# Mutating a minibinder against magnesium-dependent phosphatase-1

The target is an archaeal magnesium-dependent phosphatase-1.

Target sequence: MACAVVLDLDDTLWTCDGGCVSFLTLPFTRVSEDTLRDARGRLLHLRPDARSLLDELRDRGVVVSIASFNLPHHALHALRALGLGDRFFRPQIATISKREMLRRLHLSLQRVGIGYQGMIFVDDDPKNVLLARALGITVLCLGRDIHSLADVRGYLM

Starting binder: SLNFHLFPMDDREISAEESKAYSVLHKFLKFVQKNEDKFDDDLEKKIKKEFYRIAKEGKKAKDPEAFNKKELKKLKKYVKKNMKN

Predicted complex (target, then binder):
């Protein structure tokens, strides 16, 4: 059965010193394997289980995408700087609602045989969780339903 | 929900100055996202109208980051005074 995992970015795939709402400014430089520094010296940290999860999803043939309320240029640069720039199917990065992002992504996923029932959405914000579940998507609230990105593996298949 | 179609999904390069100015706009939009359940229809319309005006005028400003900070600070104060709770 075809499956897709859709990931939020801020506070889900990565965290930011001082909070991701404090804005990170281009350019990003990679200061260690999982840490970026922005133009103002602020740090963005990829979560510890992120790479192993992404590698396992790729190895299992699971489609991986993004739904993030963010600046596309900033988020894409951060993903590229982390070496993750080509890991995501049709990433949705915009300043629109997560529900609209998920609907747009669903249109693309249908073309590869994945409906809402095959989608898993991971997000740390309970408000987004409620909206996504109304679409018939399995939603994992980080910090409530799961406590690390590694836990996503238990919901595959 | 409030949707802002200002930032197209592409990977074109942007300057450091644009990045700083955009980051200020994004910070305000995160505040809006976090609080939108407290907005009535009239407040939503006001926020959208003023945000787009500020973003457009900021592109023309001598210092877009400073312009955006100043104007969005005023708008944020207005929103806080007029939202529920």
């Amino acid at each position: 059965m075809a499956c897709a995992v859709v990931l939020d970015l801020d506070d889900t795939l990565w965290t930011c010193d001082g909070g991701c709402v404090s804005f990170l400014t281009l350019p990003f430089t990679r200061v260690s394997e999982d840490t970026l520094r922005d133009a103002r010296g602020r740090l963005l940290h990829l979560r510890p289980d992120a790479r192993s999860l992404l590698d396992e999803l790729r190895d299992r043939g699971v489609v991986v995408s993004i739904a993030s309320f963010n600046l596309p240029h900033h988020a894409l640069h951060a993903l590229r700087a982390l070496g993750l720039g080509d890991r995501f199917f049709r990433p949705q990065i915009a300043t629109i609602s997560k529900r609209e992002m998920l609907r747009r992504l669903h249109l693309s996923l249908q073309r590869v045989g994945i409906g809402y029932q095959g989608m898993i959405f991971v997000d740390d914000d309970p408000k987004n969780v409620l909206l996504a579940r109304a679409l018939g998507i399995t939603v994992l609230c980080l910090g409530r339903d799961i406590h690390s990105l590694a836990d996503v593996r238990g919901y595959l298949m | 929900s409030l949707n802002f179609h200002l930032f197209p999904m592409d990977d074109r390069e942007i300057s450091a100055e644009e990045s700083k100015a955009y980051s200020v706009l994004h910070k305000f939009l995160k505040f809006v996202q976090k609080n939108e359940d407290k907005f009535d229809d009239d407040l939503e319309k006001k926020i959208k109208k003023e945000f787009y005006r500020i973003a457009k005028e900021g592109k023309k400003a001598k210092d877009p980051e400073a312009f955006n900070k100043k104007e969005l600070k005023k708008l944020k104060k207005y929103v806080k005074k007029n939202m529920k709770n």

All structures here are computed, so every effect on binding is a prediction rather than a measurement.

## Step 1: N3H and S19L

Binder loop residue N3 touches target I96 and hydrogen-bonds to the S97 backbone. S19, in binder helix 1, rests on target L26 and hydrogen-bonds to its backbone and to H74.

With both mutations introduced, predicted affinity falls sharply. No reliable complex emerges. Leucine cannot make serine's side-chain hydrogen bonds, but either mutation could be responsible. The starting binder remains the working design, which changes only when a step improves on it.

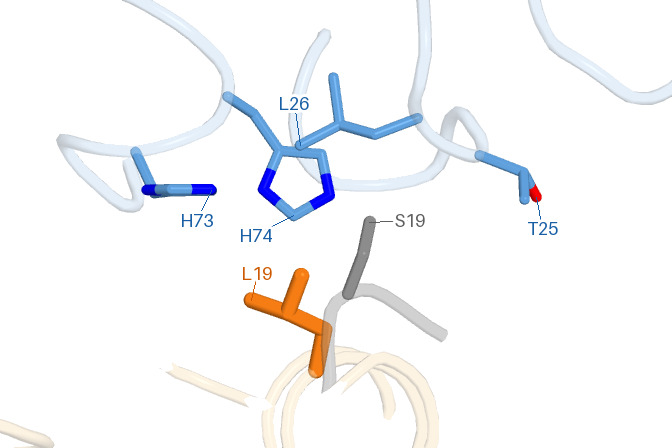
S19L near target T25, L26, H73 and H74, with the old side chain gray, the new orange and target residues blue. Only one of the repeated predictions is pictured each time, with dashes for its possible hydrogen bonds; the text follows the consensus of the predictions, so the two can differ.

## Step 2: D11Q

Binder loop residue D11 only grazes target R80. The mutation seems to hurt predicted binding. Q11 finds no lasting partner, and binder M9 loses target I93. The negative charge may have offered a loose attraction to the arginine.

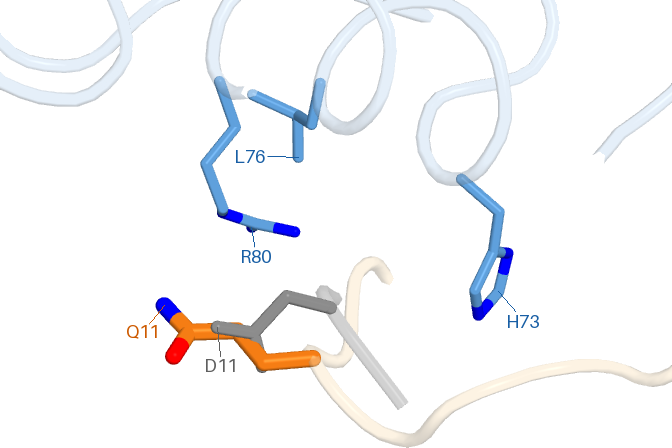
D11Q near target H73, L76 and R80.

## Step 3: S23K

In helix 1, binder S23 hydrogen-bonds to target H74 and the L24 backbone. The prediction is a worse binder. Lysine gains contacts with target S22, F23 and T25, but brings its positive charge near R40 and R42. Repulsion is a likely cost, and binder E65 also loses its salt bridge to target R40.

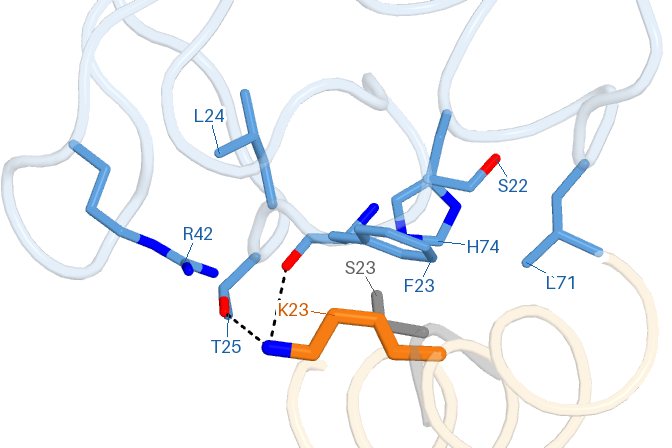
S23K near target S22, F23, T25 and R42.

## Step 4: S19K and K20R

Binder S19 bonds to target L26 and H74, while its neighbor K20 lies against target T25 and R40. With this pair introduced, computed affinity drops steeply. The binder cannot be placed with confidence. Lysine may be too long for the serine's site, though the two effects are not separated.

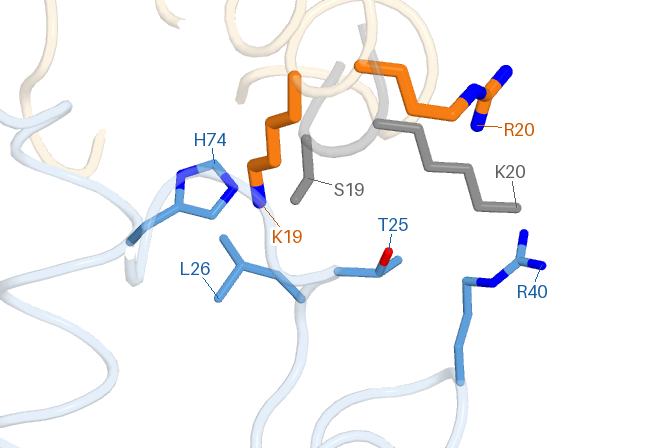
S19K and K20R near target T25, L26, R40 and H74.

## Step 5: D10F and R12P

Both binder loop residues hydrogen-bond to target H73, R12 through its backbone. The pair appears to hurt modeled binding badly. F10 leans on target P72 and H73, P12 hardly reaches H73, and binder M9 loses target P72, L76 and I93. A bulky ring, a rigid proline or both may reshape the loop.

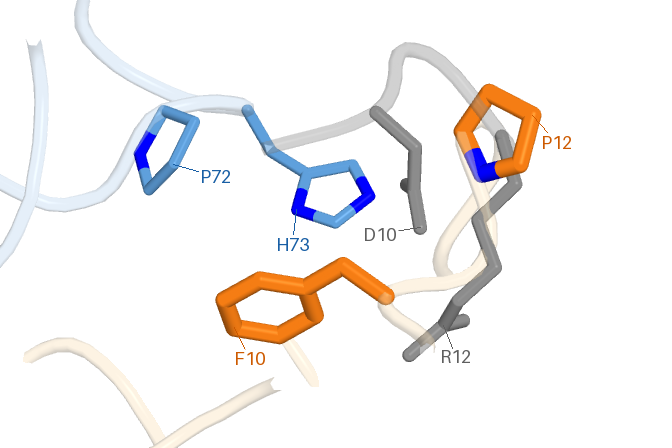
D10F and R12P near target P72 and H73, with the old binder overlaid on the new pose.

## Step 6: I14T

Binder loop residue I14 sits against target L26 and H73. This variant is expected to bind less well. Threonine only brushes them, and binder F7 and M9 lose some packing. The larger, nonpolar isoleucine probably helps seat the loop.

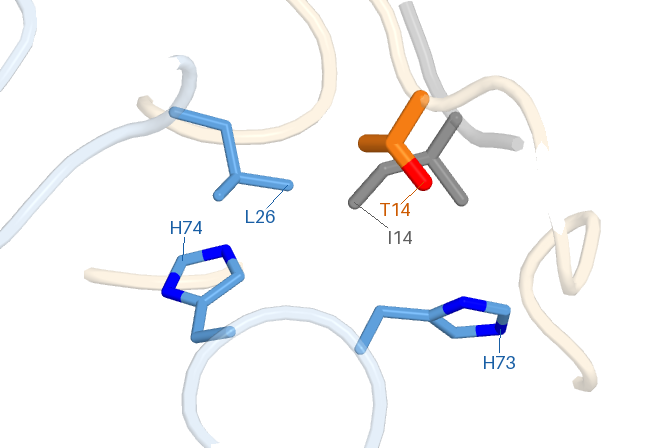
I14T near target L26, H73 and H74.

## Step 7: S19Y

Binder S19, bonded to target L26 and H74, now changes alone. With tyrosine introduced, predicted affinity plunges. No dependable binding arrangement is found, suggesting that an aromatic ring cannot fit where serine does.

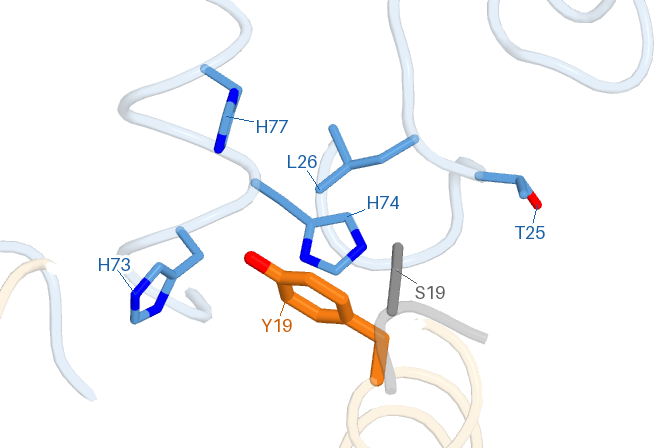
S19Y near target L26, H73, H74 and H77.

## Step 8: L25V and H26V

In binder helix 1, L25 has no stable target contact, while H26 touches target F23, N70 and L71. The pair seems not to matter for predicted binding. V25 stays unengaged, and V26 meets target S22 and L71. Gains elsewhere, including a salt bridge from binder D11 to target R80, may offset lost bonds to target R40, H73 and H74. Neither mutation is kept.

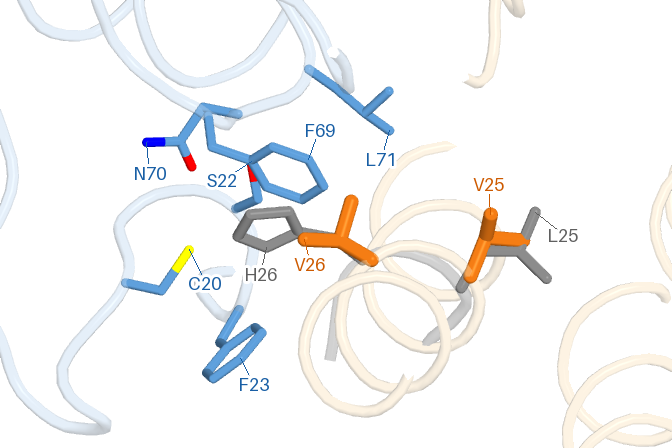
H26V and L25V with target S22, F23, N70 and L71.

## Step 9: D37E

Binder D37, in helix 1, forms a salt bridge with target K127. By prediction, this is probably a neutral change. The longer glutamate scarcely touches the lysine, so that bridge likely contributes little.

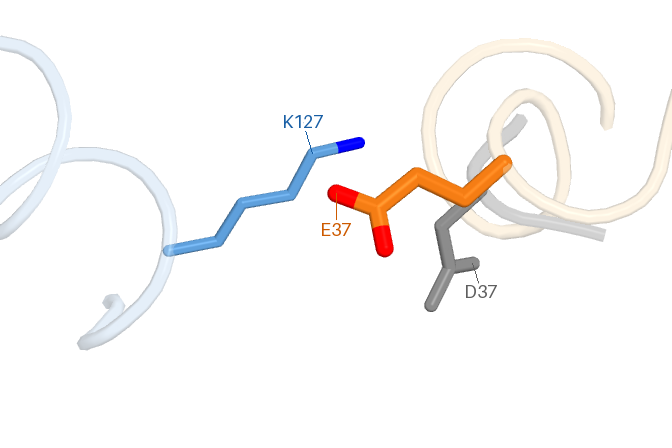
D37E near target K127.

## Step 10: N3H and F7E

In the binder loop, N3 contacts target I96 and S97, and F7 covers target L71, P72 and T95. With both replaced, modeled affinity falls. H3 keeps its partners and adds target E100, but E7 makes no sustained contact. Losing the ring from a largely nonpolar patch is the likelier cause, though it is not tested alone.

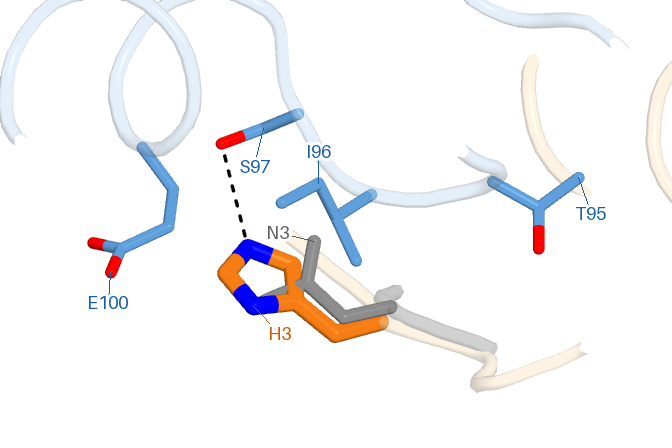
N3H near target I96, S97 and E100.

## Step 11: M9I

Binder loop residue M9 nestles among target P72, L76, P91 and I93. The mutation seems to weaken computed binding. Isoleucine reaches only P72, suggesting that this hydrophobic pocket needs methionine's length and flexibility.

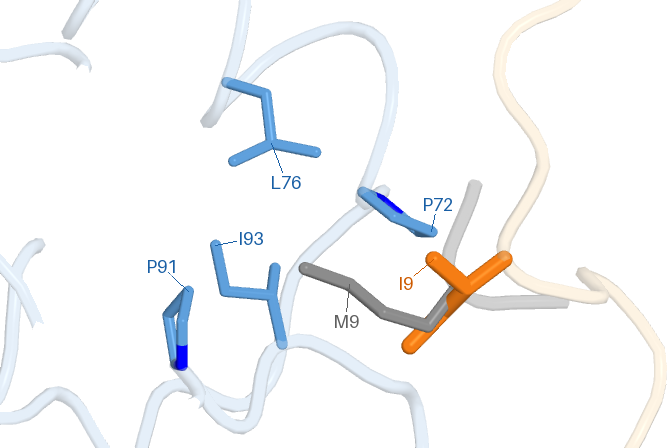
M9I near target P72, L76, P91 and I93.

## Step 12: A16Q and E44K

Binder A16, in helix 1, just brushes target L26, while E44, in binder helix 2, has no regular target partner. The prediction is a better binder. Q16 extends to target A39, and K44 remains unengaged. The added reach may explain the gain, although the charge reversal could contribute. Both mutations enter the working design.

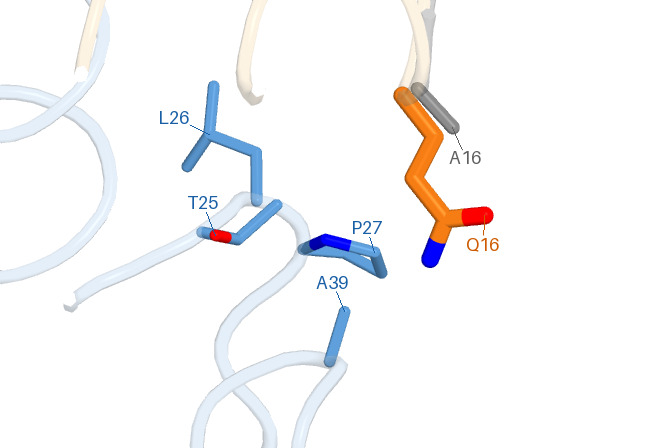
A16Q near target T25, L26, P27 and A39.

## Step 13: F4M

Binder loop residue F4 hydrogen-bonds through its backbone to target T95. With methionine introduced, predicted affinity falls sharply. The backbone-to-backbone bond disappears, although another bond survives. Binder F7 also loses target T95, and binder H26 loses a bond to target F69. The ring may hold the loop in register, since the lost bonds do not involve it directly.

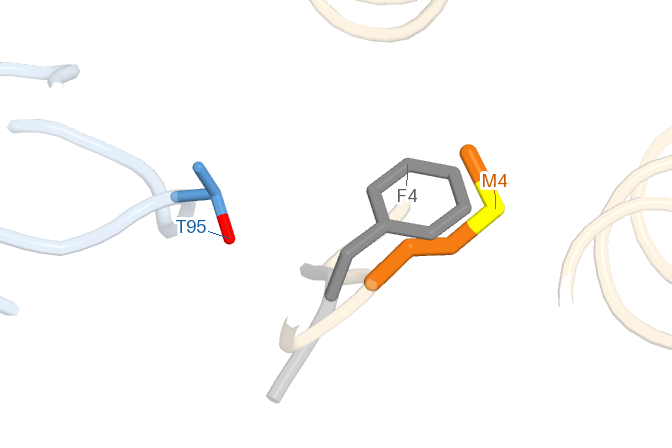
F4M near target T95.

## Step 14: K30Y

In helix 1, binder K30 lies against target V21 and F69. The mutation seems to help predicted binding. Tyrosine settles on target F23, binder K34 gains a salt bridge to target D125, and binder Q16 reaches target T25. Aromatic packing plausibly suits this nonpolar surface better than lysine does. K30Y joins the working design.

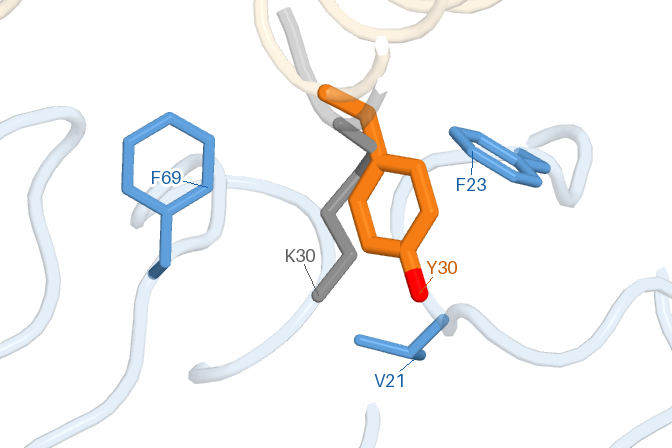
K30Y near target V21, F23 and F69.

## Step 15: S19F

Binder S19 still bonds to target L26 and H74. The variant is expected to be a far worse binder. No trustworthy complex is obtained. Tyrosine behaves similarly despite its hydroxyl, so bulk is the likely shared problem.

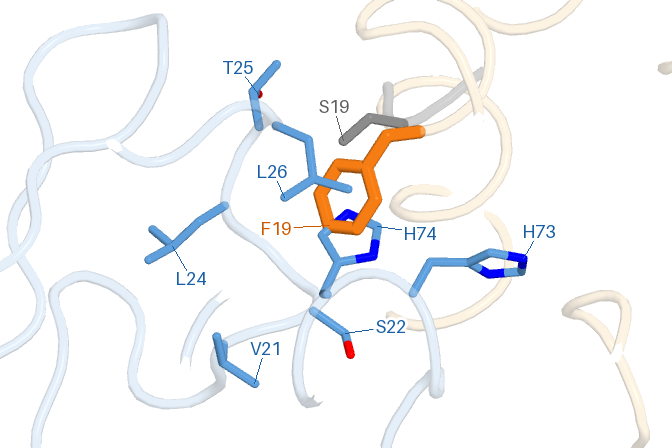
S19F overlaid on the earlier design's pose, near target L24, L26, H73 and H74.

## Step 16: M9R and K27E

Binder M9 fills the pocket around target L76 and I93, while binder K27, in helix 1, touches target F23. With both mutations introduced, computed affinity drops greatly. R9 holds no lasting contact, and E27 shifts to target S22. A charge probably suits the hydrophobic pocket poorly, though K27E may share the blame.

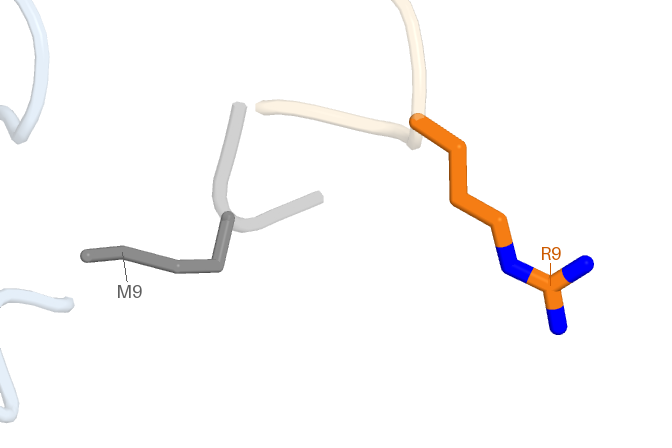
M9R with the old binder overlaid on the new pose and no target residue close enough to draw.

## Step 17: F7R and Y22P

Binder F7 now covers target L71, P72 and H73, and binder Y22 also touches target H73. The pair appears to damage modeled binding severely. The binder's placement becomes uncertain. Arginine could spoil nonpolar packing, proline could distort helix 1, or both.

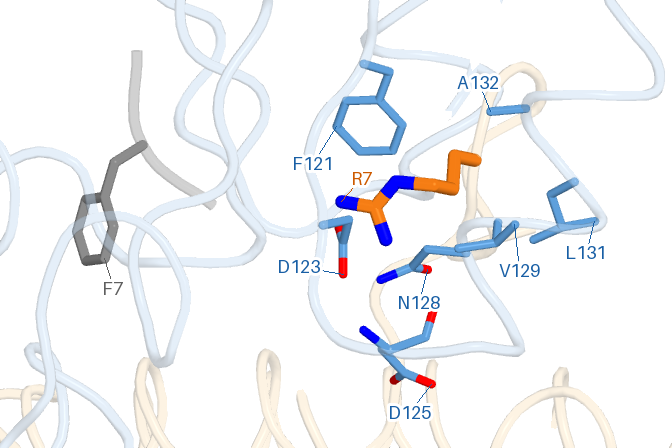
F7R overlaid on the earlier design's pose, with target F121, D123, D125 and N128.

## Step 18: S23Q

Binder S23 touches target F23 and hydrogen-bonds to target H74 and the S22 and L24 backbones. The change is predicted to be roughly neutral. Glutamine preserves those bonds, although binder S19 loses its hold on target L26 while binder Q16 gains a bond there. A longer side chain apparently fits if it is polar and uncharged. The mutation is not kept.

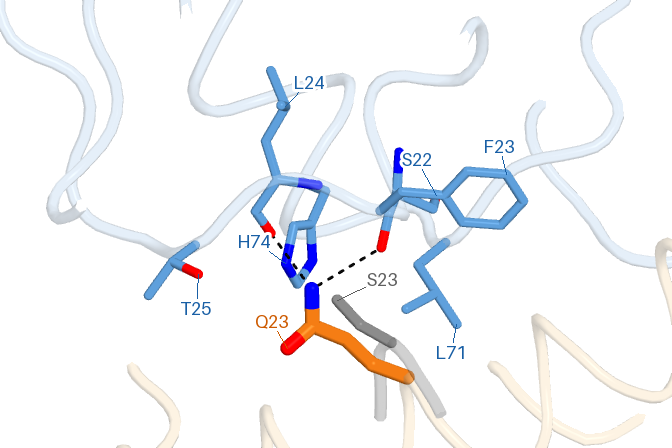
S23Q near target S22, F23, L24 and H74.

## The final design

The best design carries A16Q, E44K and K30Y. Its interface is modeled with confidence, and it is predicted to bind far better than the starting binder.

Final sequence: SLNFHLFPMDDREISQEESKAYSVLHKFLYFVQKNEDKFDDDLKKKIKKEFYRIAKEGKKAKDPEAFNKKELKKLKKYVKKNMKN

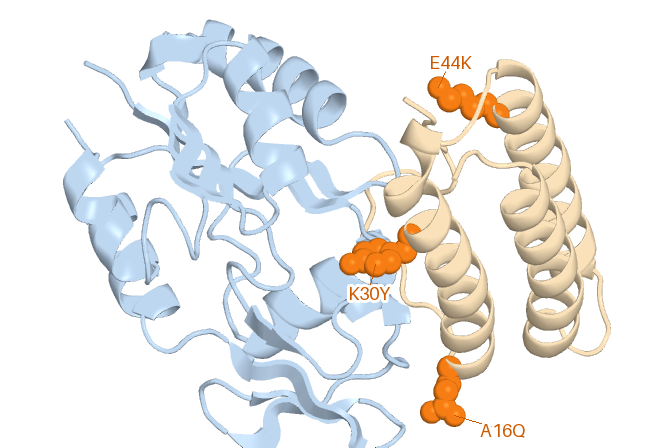
The final complex, with the target pale blue, the binder pale orange and mutated side chains as orange spheres.

## What this target wants

In the binder's N-terminal loop, the predictions favor hydrophobic side chains of particular shapes: F4 with its backbone paired to target T95, F7 over target L71 and P72, M9 reaching target L76, P91 and I93, and I14 against target L26 and H73. They also prefer aspartate to glutamine at position 11, near target R80.

Along helix 1, they favor a small serine at 19, an uncharged hydrogen-bonding residue at 23, and tyrosine at 30 against target F23. Glutamine at 16 is favored together with lysine at 44, while positions 25, 26 and 37 tolerate the changes tried.

The predictions argue most consistently against bulk at binder position 19. They also disfavor lysine at 23, and smaller or charged replacements for the loop's hydrophobic residues.